Q: The target is a bacterial DUF2914 domain-containing protein with this sequence: MCESITGYEPKYISVAFSIRAVKISCYTSFDDVSDTTFVEHKWYRRDELVTVKRLTLKPPKWSTYSSVQLREDDKGPWRVEVWDARNQMIKTLRFSVTD

The starting design is a 94-residue minibinder: SGAAKFLAQFMDALEALQEEDPEAASKYIQMLFEIMKEYRKNPGDPKTRKKFRALAKEIEKKSGKKISEATDKEIQEAMNMMLKNIIFEKVNSS

Predicted structure:
Amino acid sequence: MCESITGYEPKYISVAFSIRAVKISCYTSFDDVSDTTFVEHKWYRRDELVTVKRLTLKPPKWSTYSSVQLREDDKGPWRVEVWDARNQMIKTLRFSVTD
Amino acid sequence: SGAAKFLAQFMDALEALQEEDPEAASKYIQMLFEIMKEYRKNPGDPKTRKKFRALAKEIEKKSGKKISEATDKEIQEAMNMMLKNIIFEKVNSS
């Protein structure tokens, strides 16, 4: 049985971005796309949903991304959740925004 | 700076392609993944800078969007900025 990727990764690839970065991008790559579908990148700031970006995927493999602009009040913990078209969360990517 | 301008133009062109020619954009993002993976392993490798420069030229041509010329130093700095601003993740499908 394969547990979720987030369960077996080194605990949190902790990435700290400076607030001066202005913009953070999350690039995701998918190797086994059977049929045209979509995923969503759900961006959370301090556990509050900020935005959802729906991204089309096409066979046989597909890479895509979404971004958020950073504002002065955006410091703290963030995550991007990747959800498939069946509304299953397939990945969580955590980072922080600091000075 | 020249590196920041180059990277902003690179990202803007790629964003335009994602809307106008998503197949091309997907291909170039995949290439970028491989380039940045190599860069992480050996940041001093001039072959990786050459690949990134070549990718930028392809994106400029395909998008029709200007990407300013950059020196080798500016390319290096742009790649360092990408490590600091961008999350790259391979996501397994179920």

Where do they meet?

A: A binder strand pairs with the target's strand from Ser25 to Ser29, while two binder helices cover the target's Tyr27, Trp62 and Tyr65. All structures and binding effects here come from prediction rather than measurement.

Q: With the binder's phenylalanine 33 changed to leucine and valine 91 to isoleucine, is the design a poorer binder than the start?

A: No, it is predicted to be equivalent, so the start remains the running best. The smaller Leu33 keeps the target's Tyr27 but loses Thr28 and Ser29. Binder Ile91 gives up the target's Ile90 and adds a backbone hydrogen bond to its Asp31, so losses and gains may cancel.

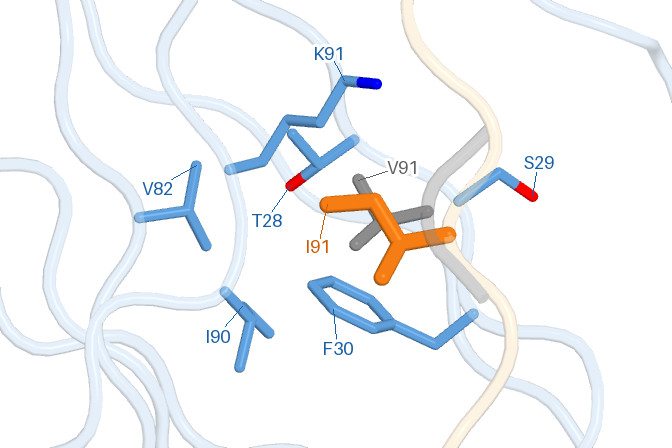
Valine 91 to isoleucine near target Thr28, Phe30 and Ile90, with the old side chain gray, the new one orange and target residues blue. Each close-up shows one of several predicted models, with close polar atoms joined by dashes; the text follows the consensus of the predictions, so the two can differ.

Q: Do serine 26 to asparagine and serine 63 to asparagine improve recognition of the target?

A: Yes, predicted recognition improves, and both carry forward. Like the serine, Asn26 lies against the target's Trp62 and hydrogen-bonds to its Ser63 backbone. The binder's own position 63 has no lasting target contact, so these contacts leave the gain unexplained.

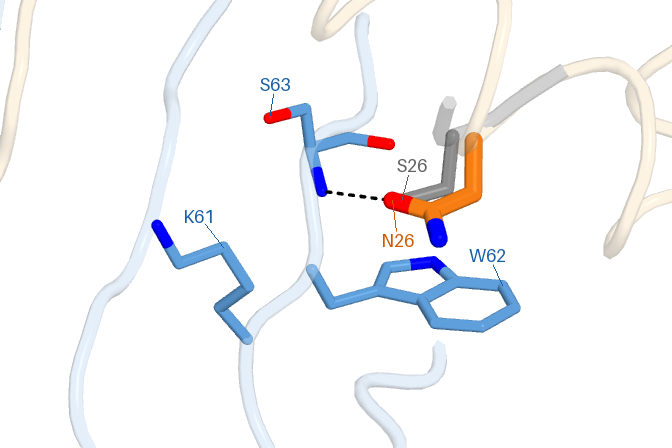
Serine 26 to asparagine beside target Lys61, Trp62 and Ser63.

Q: Do glutamate 15 to glutamine and methionine 36 to tryptophan make a weaker or stronger partner?

A: Far weaker, by prediction, and both are dropped. Neutral Gln15 loses a salt bridge to the target's Lys23 and hydrogen bonds to its Ser25 and Tyr27. Trp36 makes no steady target contact, but the binder shifts and its Phe33 leaves the target's Tyr27. Either lost polar bonds or added bulk could be responsible.

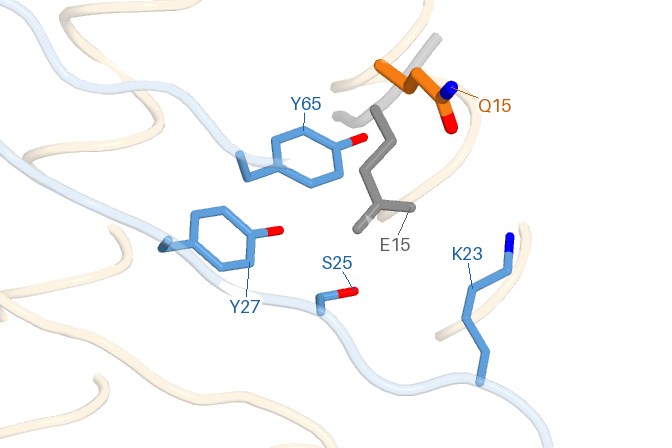
Glutamate 15 to glutamine among target Lys23, Ser25, Tyr27 and Tyr65.

Q: Is the design with isoleucine 86 to glycine and valine 91 to isoleucine a poorer binder?

A: No, it is a better binder in the model and becomes the running best. Gly86 only grazes the target's Ser25 and Tyr27, where isoleucine rested. The longer Ile91 keeps the target's Thr28 and Phe30 and reaches Val82 instead of Ile90, while binder Met11, Leu14 and Ile29 settle against target Tyr65. This nonpolar repacking may help, but neither replacement can be credited alone.

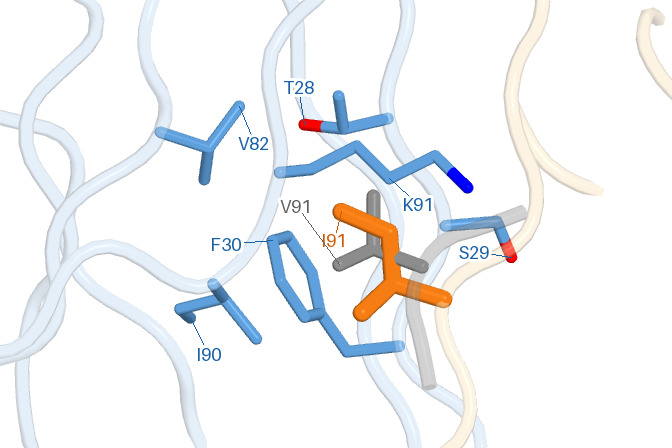
Valine 91 to isoleucine near target Thr28, Phe30 and Val82.

Q: Do phenylalanine 52 to leucine and asparagine 80 to aspartate improve recognition?

A: No, computed recognition worsens sharply, and neither is kept. Neither position steadily touches the target before or after. Binder Phe33 loses target Ser63 and binder Ile91 loses target Val82, but that hardly explains so large a drop.

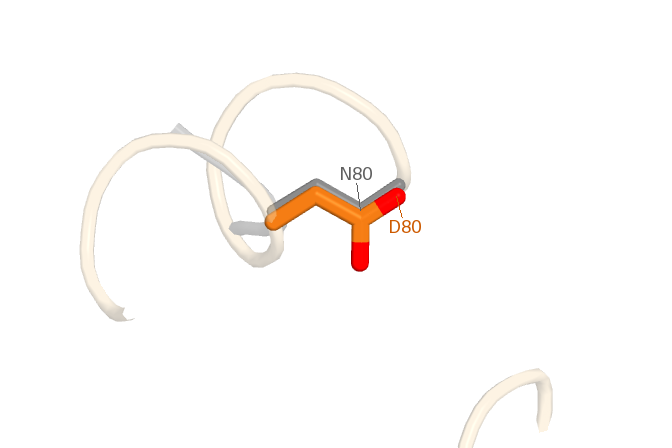
Asparagine 80 to aspartate, with no target residue close enough to draw.

Q: Is the design with glutamate 34 to glutamine and lysine 37 to glutamate a weaker or stronger partner?

A: Apparently neither, as modelled, so the running best stands. Both helix positions lack stable target contacts, which may be why their charges can change.

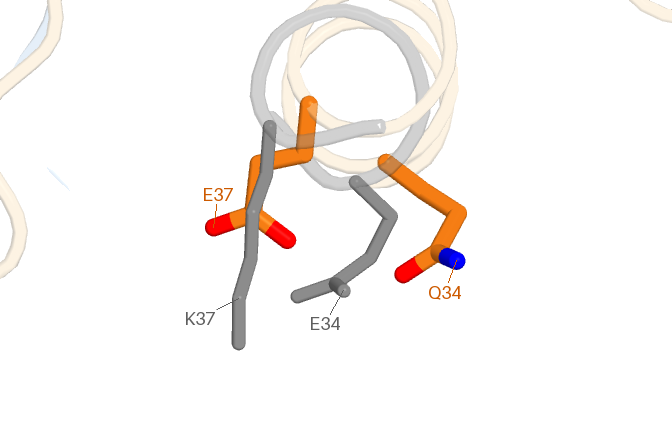
Glutamate 34 to glutamine and lysine 37 to glutamate, with no target residue close enough to draw.

Q: Do leucine 14 to phenylalanine and lysine 84 to glutamate give a poorer binder?

A: Yes, a poorer binder is predicted, and both are discarded. Leu14 nestles against the target's Tyr65, whereas Phe14 only brushes it, and binder Ile29 loses that ring too. The bulkier side chain may fit badly there. Position 84 just skims target Phe17 either way, though its reversed charge could contribute.

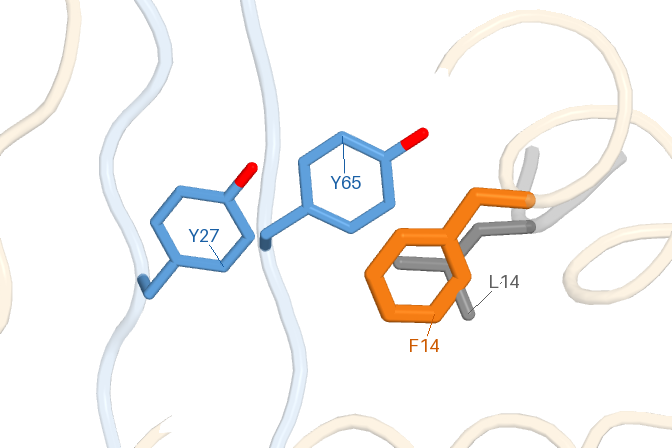
Leucine 14 to phenylalanine beside target Tyr27 and Tyr65.

Q: Do glutamate 15 to lysine and asparagine 85 to histidine improve recognition?

A: No, predicted recognition is essentially unaffected, and neither is adopted. Lys15 loses the salt bridge to the target's Lys23 but keeps its backbone hydrogen bond to target Tyr65. His85 preserves the contact with target Ala21 and the pairing with target Ser25. That salt bridge therefore seems dispensable here, and may not explain the Gln15 design's loss.

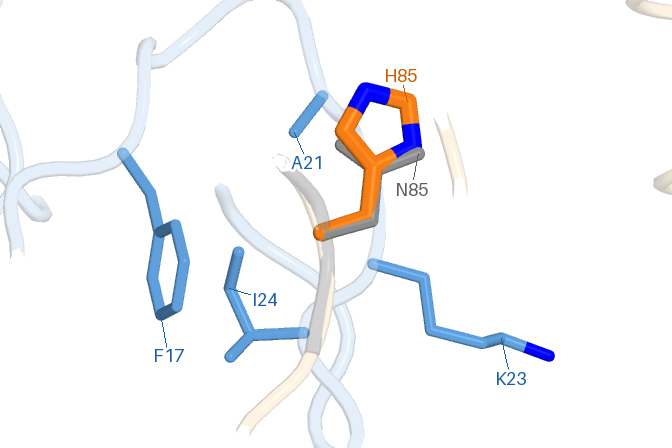
Asparagine 85 to histidine near target Phe17, Ala21 and Lys23.

Q: Do phenylalanine 33 to leucine and phenylalanine 52 to leucine make a weaker or stronger partner?

A: Stronger, the prediction suggests, and this becomes the running best. Leu33 keeps only the target's Tyr27, and Leu52 has no steady target contact. The binder shifts, forming salt bridges from its Asp12 and Glu15 to the target's Lys23 and Lys53, respectively. This reseating may be the benefit. Each replacement appears earlier in a pair that brings no gain, so context seems to matter.

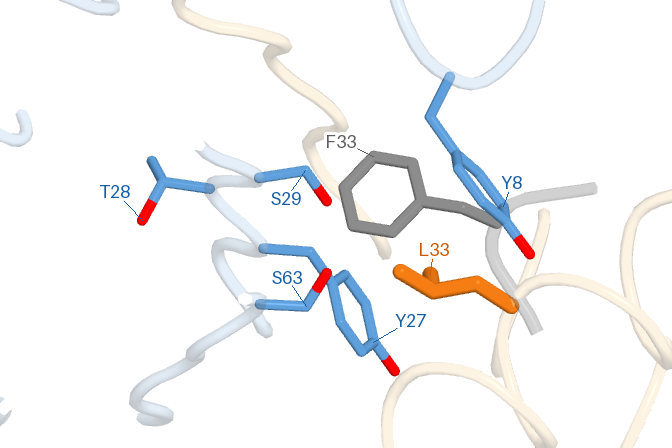
Phenylalanine 33 to leucine near target Tyr27, Thr28, Ser29 and Ser63.

Q: Is the design with glycine 2 to alanine and lysine 37 to glutamate a poorer binder?

A: No, it is computed to be equivalent, leaving the running best unchanged. Position 2 stays off the interface, and position 37 loses only a glancing contact with the target's Tyr8.

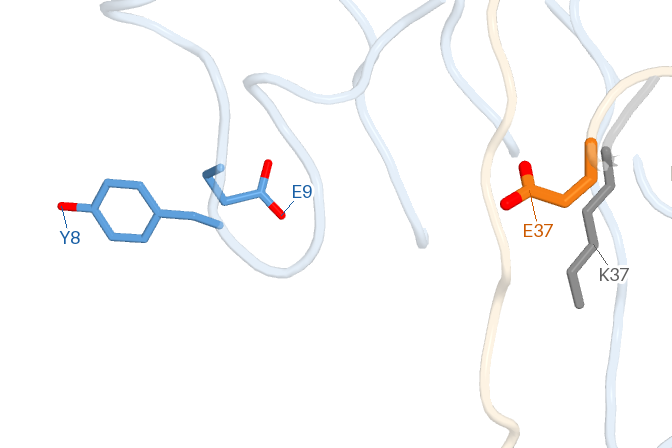
Lysine 37 to glutamate near target Tyr8 and Glu9.

Q: Do glutamine 30 to arginine and isoleucine 87 to glutamine improve recognition?

A: No, modelled recognition is far worse, so both are dropped. Arg30 hydrogen-bonds to the target's Ser63 but brings positive charge near its Lys61. Gln87 keeps the strand pairing and target Phe95, yet loses target Phe17, Cys26 and Leu93. A polar amide probably suits that hydrophobic patch poorly, and repulsion may add to the cost.

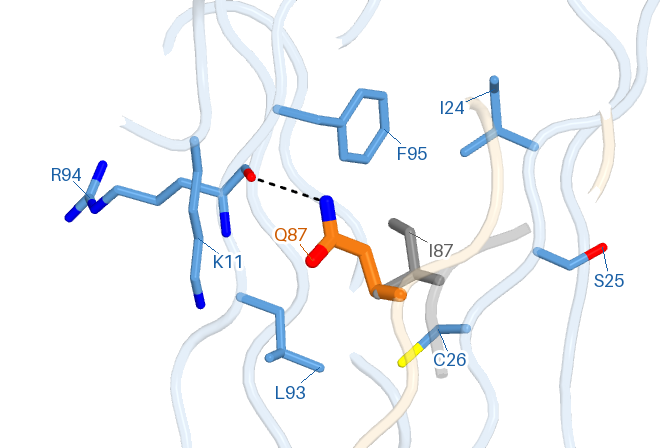
Isoleucine 87 to glutamine near target Cys26, Leu93 and Phe95.

Q: Do glutamate 15 to methionine and asparagine 26 to phenylalanine make a weaker or stronger partner?

A: Much weaker, according to the prediction, and neither is kept. The binder docks differently, with Met15 against the target's Val15 and Phe26 against its Lys75, Gly76, Pro77 and Thr98. These nonpolar side chains cannot recreate the salt bridge to target Lys53 or the hydrogen bond to target Ser63, which may have helped fix the orientation.

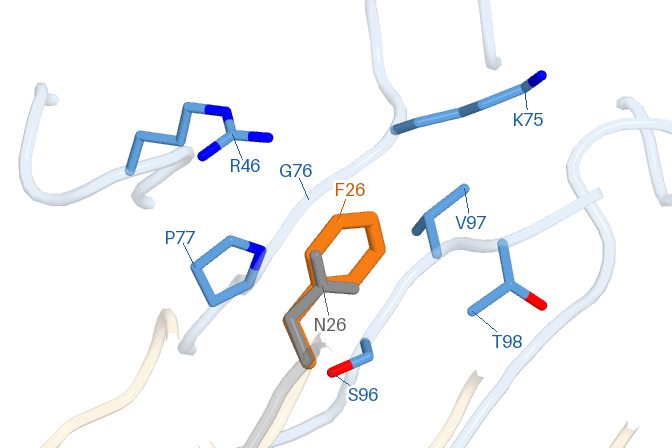
Asparagine 26 to phenylalanine near target Lys75, Pro77 and Thr98, with the old binder laid onto the new pose.

Q: Do glutamine 18 to leucine and asparagine 92 to phenylalanine give a poorer binder?

A: Yes, a far poorer one is expected, so the running best stays. Leu18 touches the target's Tyr65 but cannot hydrogen-bond to its backbone as glutamine does. Phe92 sets a hydrophobic ring against the target's charged Asp31, and the salt bridges to target Lys23 and Lys53 disappear. The added packing seems a poor trade for polar bonds.

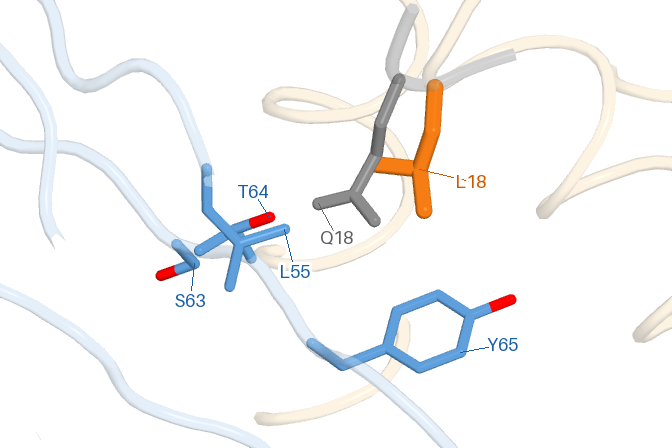
Glutamine 18 to leucine beside target Leu55, Thr64 and Tyr65.

Q: Do alanine 8 to glutamate and leucine 33 to alanine improve recognition?

A: No, predicted recognition falls steeply, and both are discarded. Ala33 appears too short to reach the target's Tyr27, while Glu8 puts a charged side chain against its nonpolar Val22. Binder Met11 and Glu15 also lose their backbone hydrogen bonds to target Tyr65. Either replacement could be the cause.

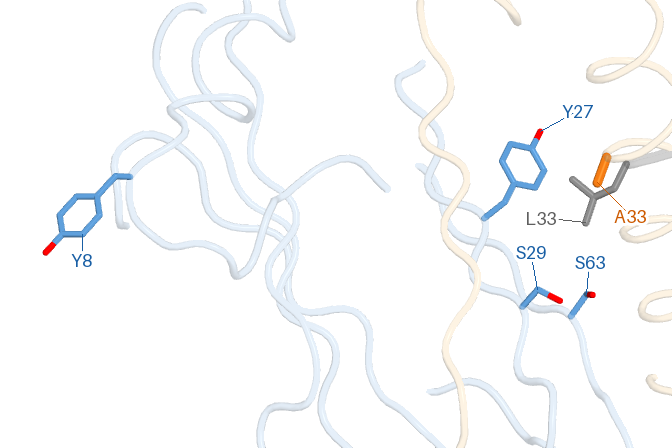
Leucine 33 to alanine near target Tyr8, Tyr27 and Ser29.

Q: Is the design with leucine 7 to phenylalanine and isoleucine 87 to histidine a weaker or stronger partner?

A: Neither, by computation, so the running best holds. Phe7 lies more fully against the target's Val22 and Lys23. His87 loses target Cys26 but keeps the strand pairing and target Phe17, Leu93 and Phe95. Its ring seems to cover this patch better than glutamine does, although Phe7 could be masking a cost.

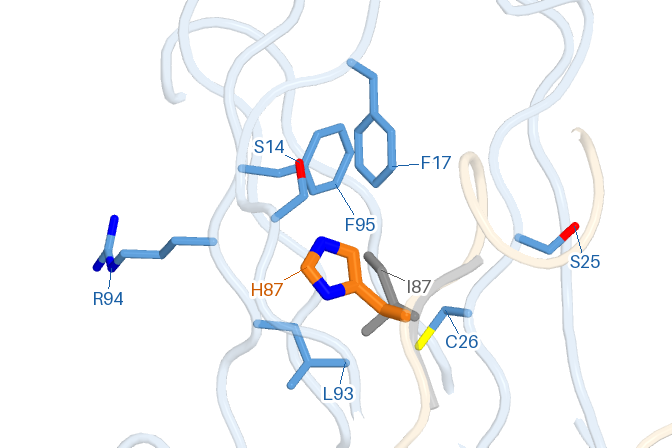
Isoleucine 87 to histidine among target Phe17, Cys26, Leu93 and Phe95.

Q: Do leucine 33 to valine and lysine 90 to asparagine give a poorer binder?

A: Yes, far poorer in the model, and neither carries forward. Val33 still touches the target's Tyr27, but Asn90 offers its Asp31 a hydrogen bond in place of a salt bridge. The binder also shifts and loses the bridges to target Lys23 and Lys53. Lost charge pairing is a plausible cause, though either replacement could drive the shift.

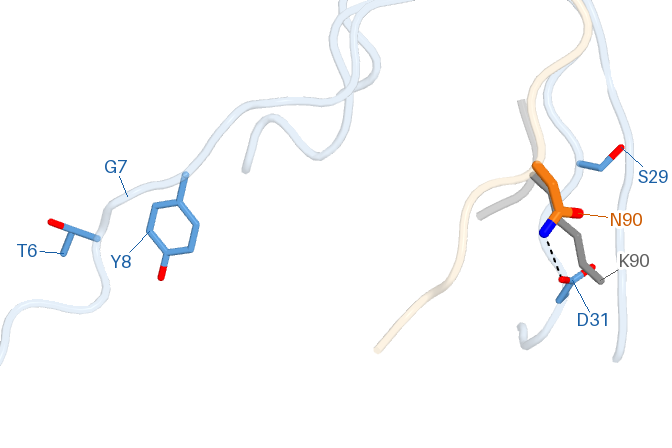
Lysine 90 to asparagine near target Tyr8, Ser29 and Asp31.

Q: Do glutamine 30 to arginine and isoleucine 91 to alanine improve recognition?

A: No, computed recognition worsens greatly, and both are dropped. The small Ala91 keeps the target's Thr28 and Phe30 but loses its Ile90 and the backbone bond to its Asp31, probably loosening the strand's end. Arg30 again hydrogen-bonds to target Ser63, yet both designs containing it fare badly, so it may share the blame.

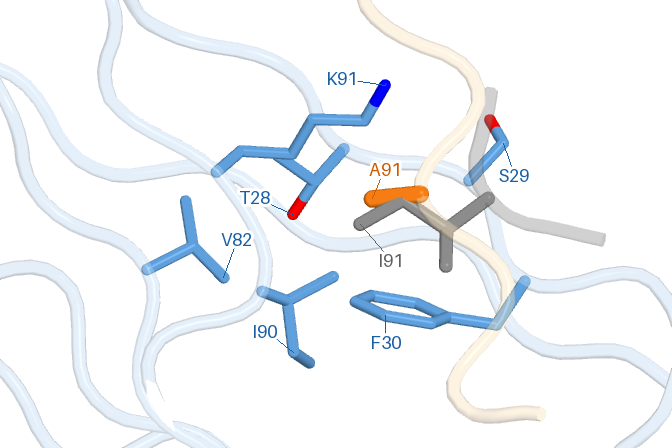
Isoleucine 91 to alanine near target Thr28, Phe30 and Ile90.

Q: Which design is best overall?

A: The one combining serine 26 to asparagine, serine 63 to asparagine, isoleucine 86 to glycine, valine 91 to isoleucine, phenylalanine 33 to leucine and phenylalanine 52 to leucine. It is predicted to bind far better than the start, with a confidently modelled interface.

Its sequence is: SGAAKFLAQFMDALEALQEEDPEAANKYIQMLLEIMKEYRKNPGDPKTRKKLRALAKEIEKKNGKKISEATDKEIQEAMNMMLKNGIFEKINSS

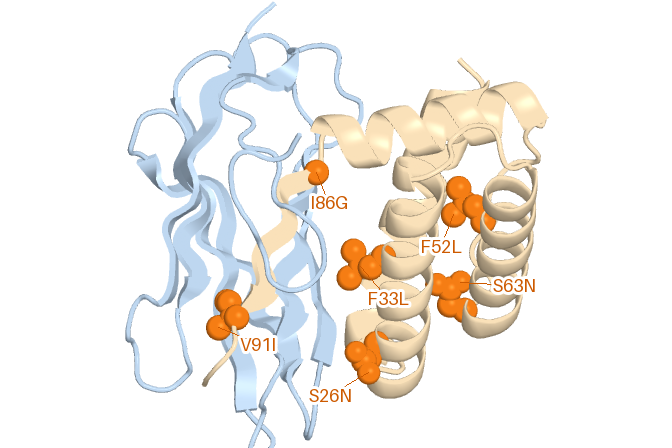
The final complex, with the target pale blue, the binder pale orange and side chains that differ from the start as orange spheres.

Q: What does this target want from a binder?

A: The predictions favor a strand that pairs with the target's backbone through binder positions 85, 87, 89 and 91. Sizeable hydrophobic side chains suit it: Ile87 against the target's Phe17, Leu93 and Phe95, where histidine also seems tolerated, and Ile91 against its Phe30. Binder Glu89 and Lys90 supply opposite charges for the target's Lys91 and Asp31.

On the helices, they favor aliphatic side chains such as Met11, Leu14, Ile29 and Leu33 around the target's Tyr27 and Tyr65. Binder Gln18 and Asn26 provide amides that hydrogen-bond to the target's backbone, and binder Asp12, Glu15 and Glu23 meet target lysines.

Because the replacements come in pairs, the cautions are inferences. The predictions argue against hydrophobic residues at binder positions 18 and 26, arginine at 30, side chains smaller than leucine at 33, glutamine at 87, losing the positive charge at 90, and alanine at 91.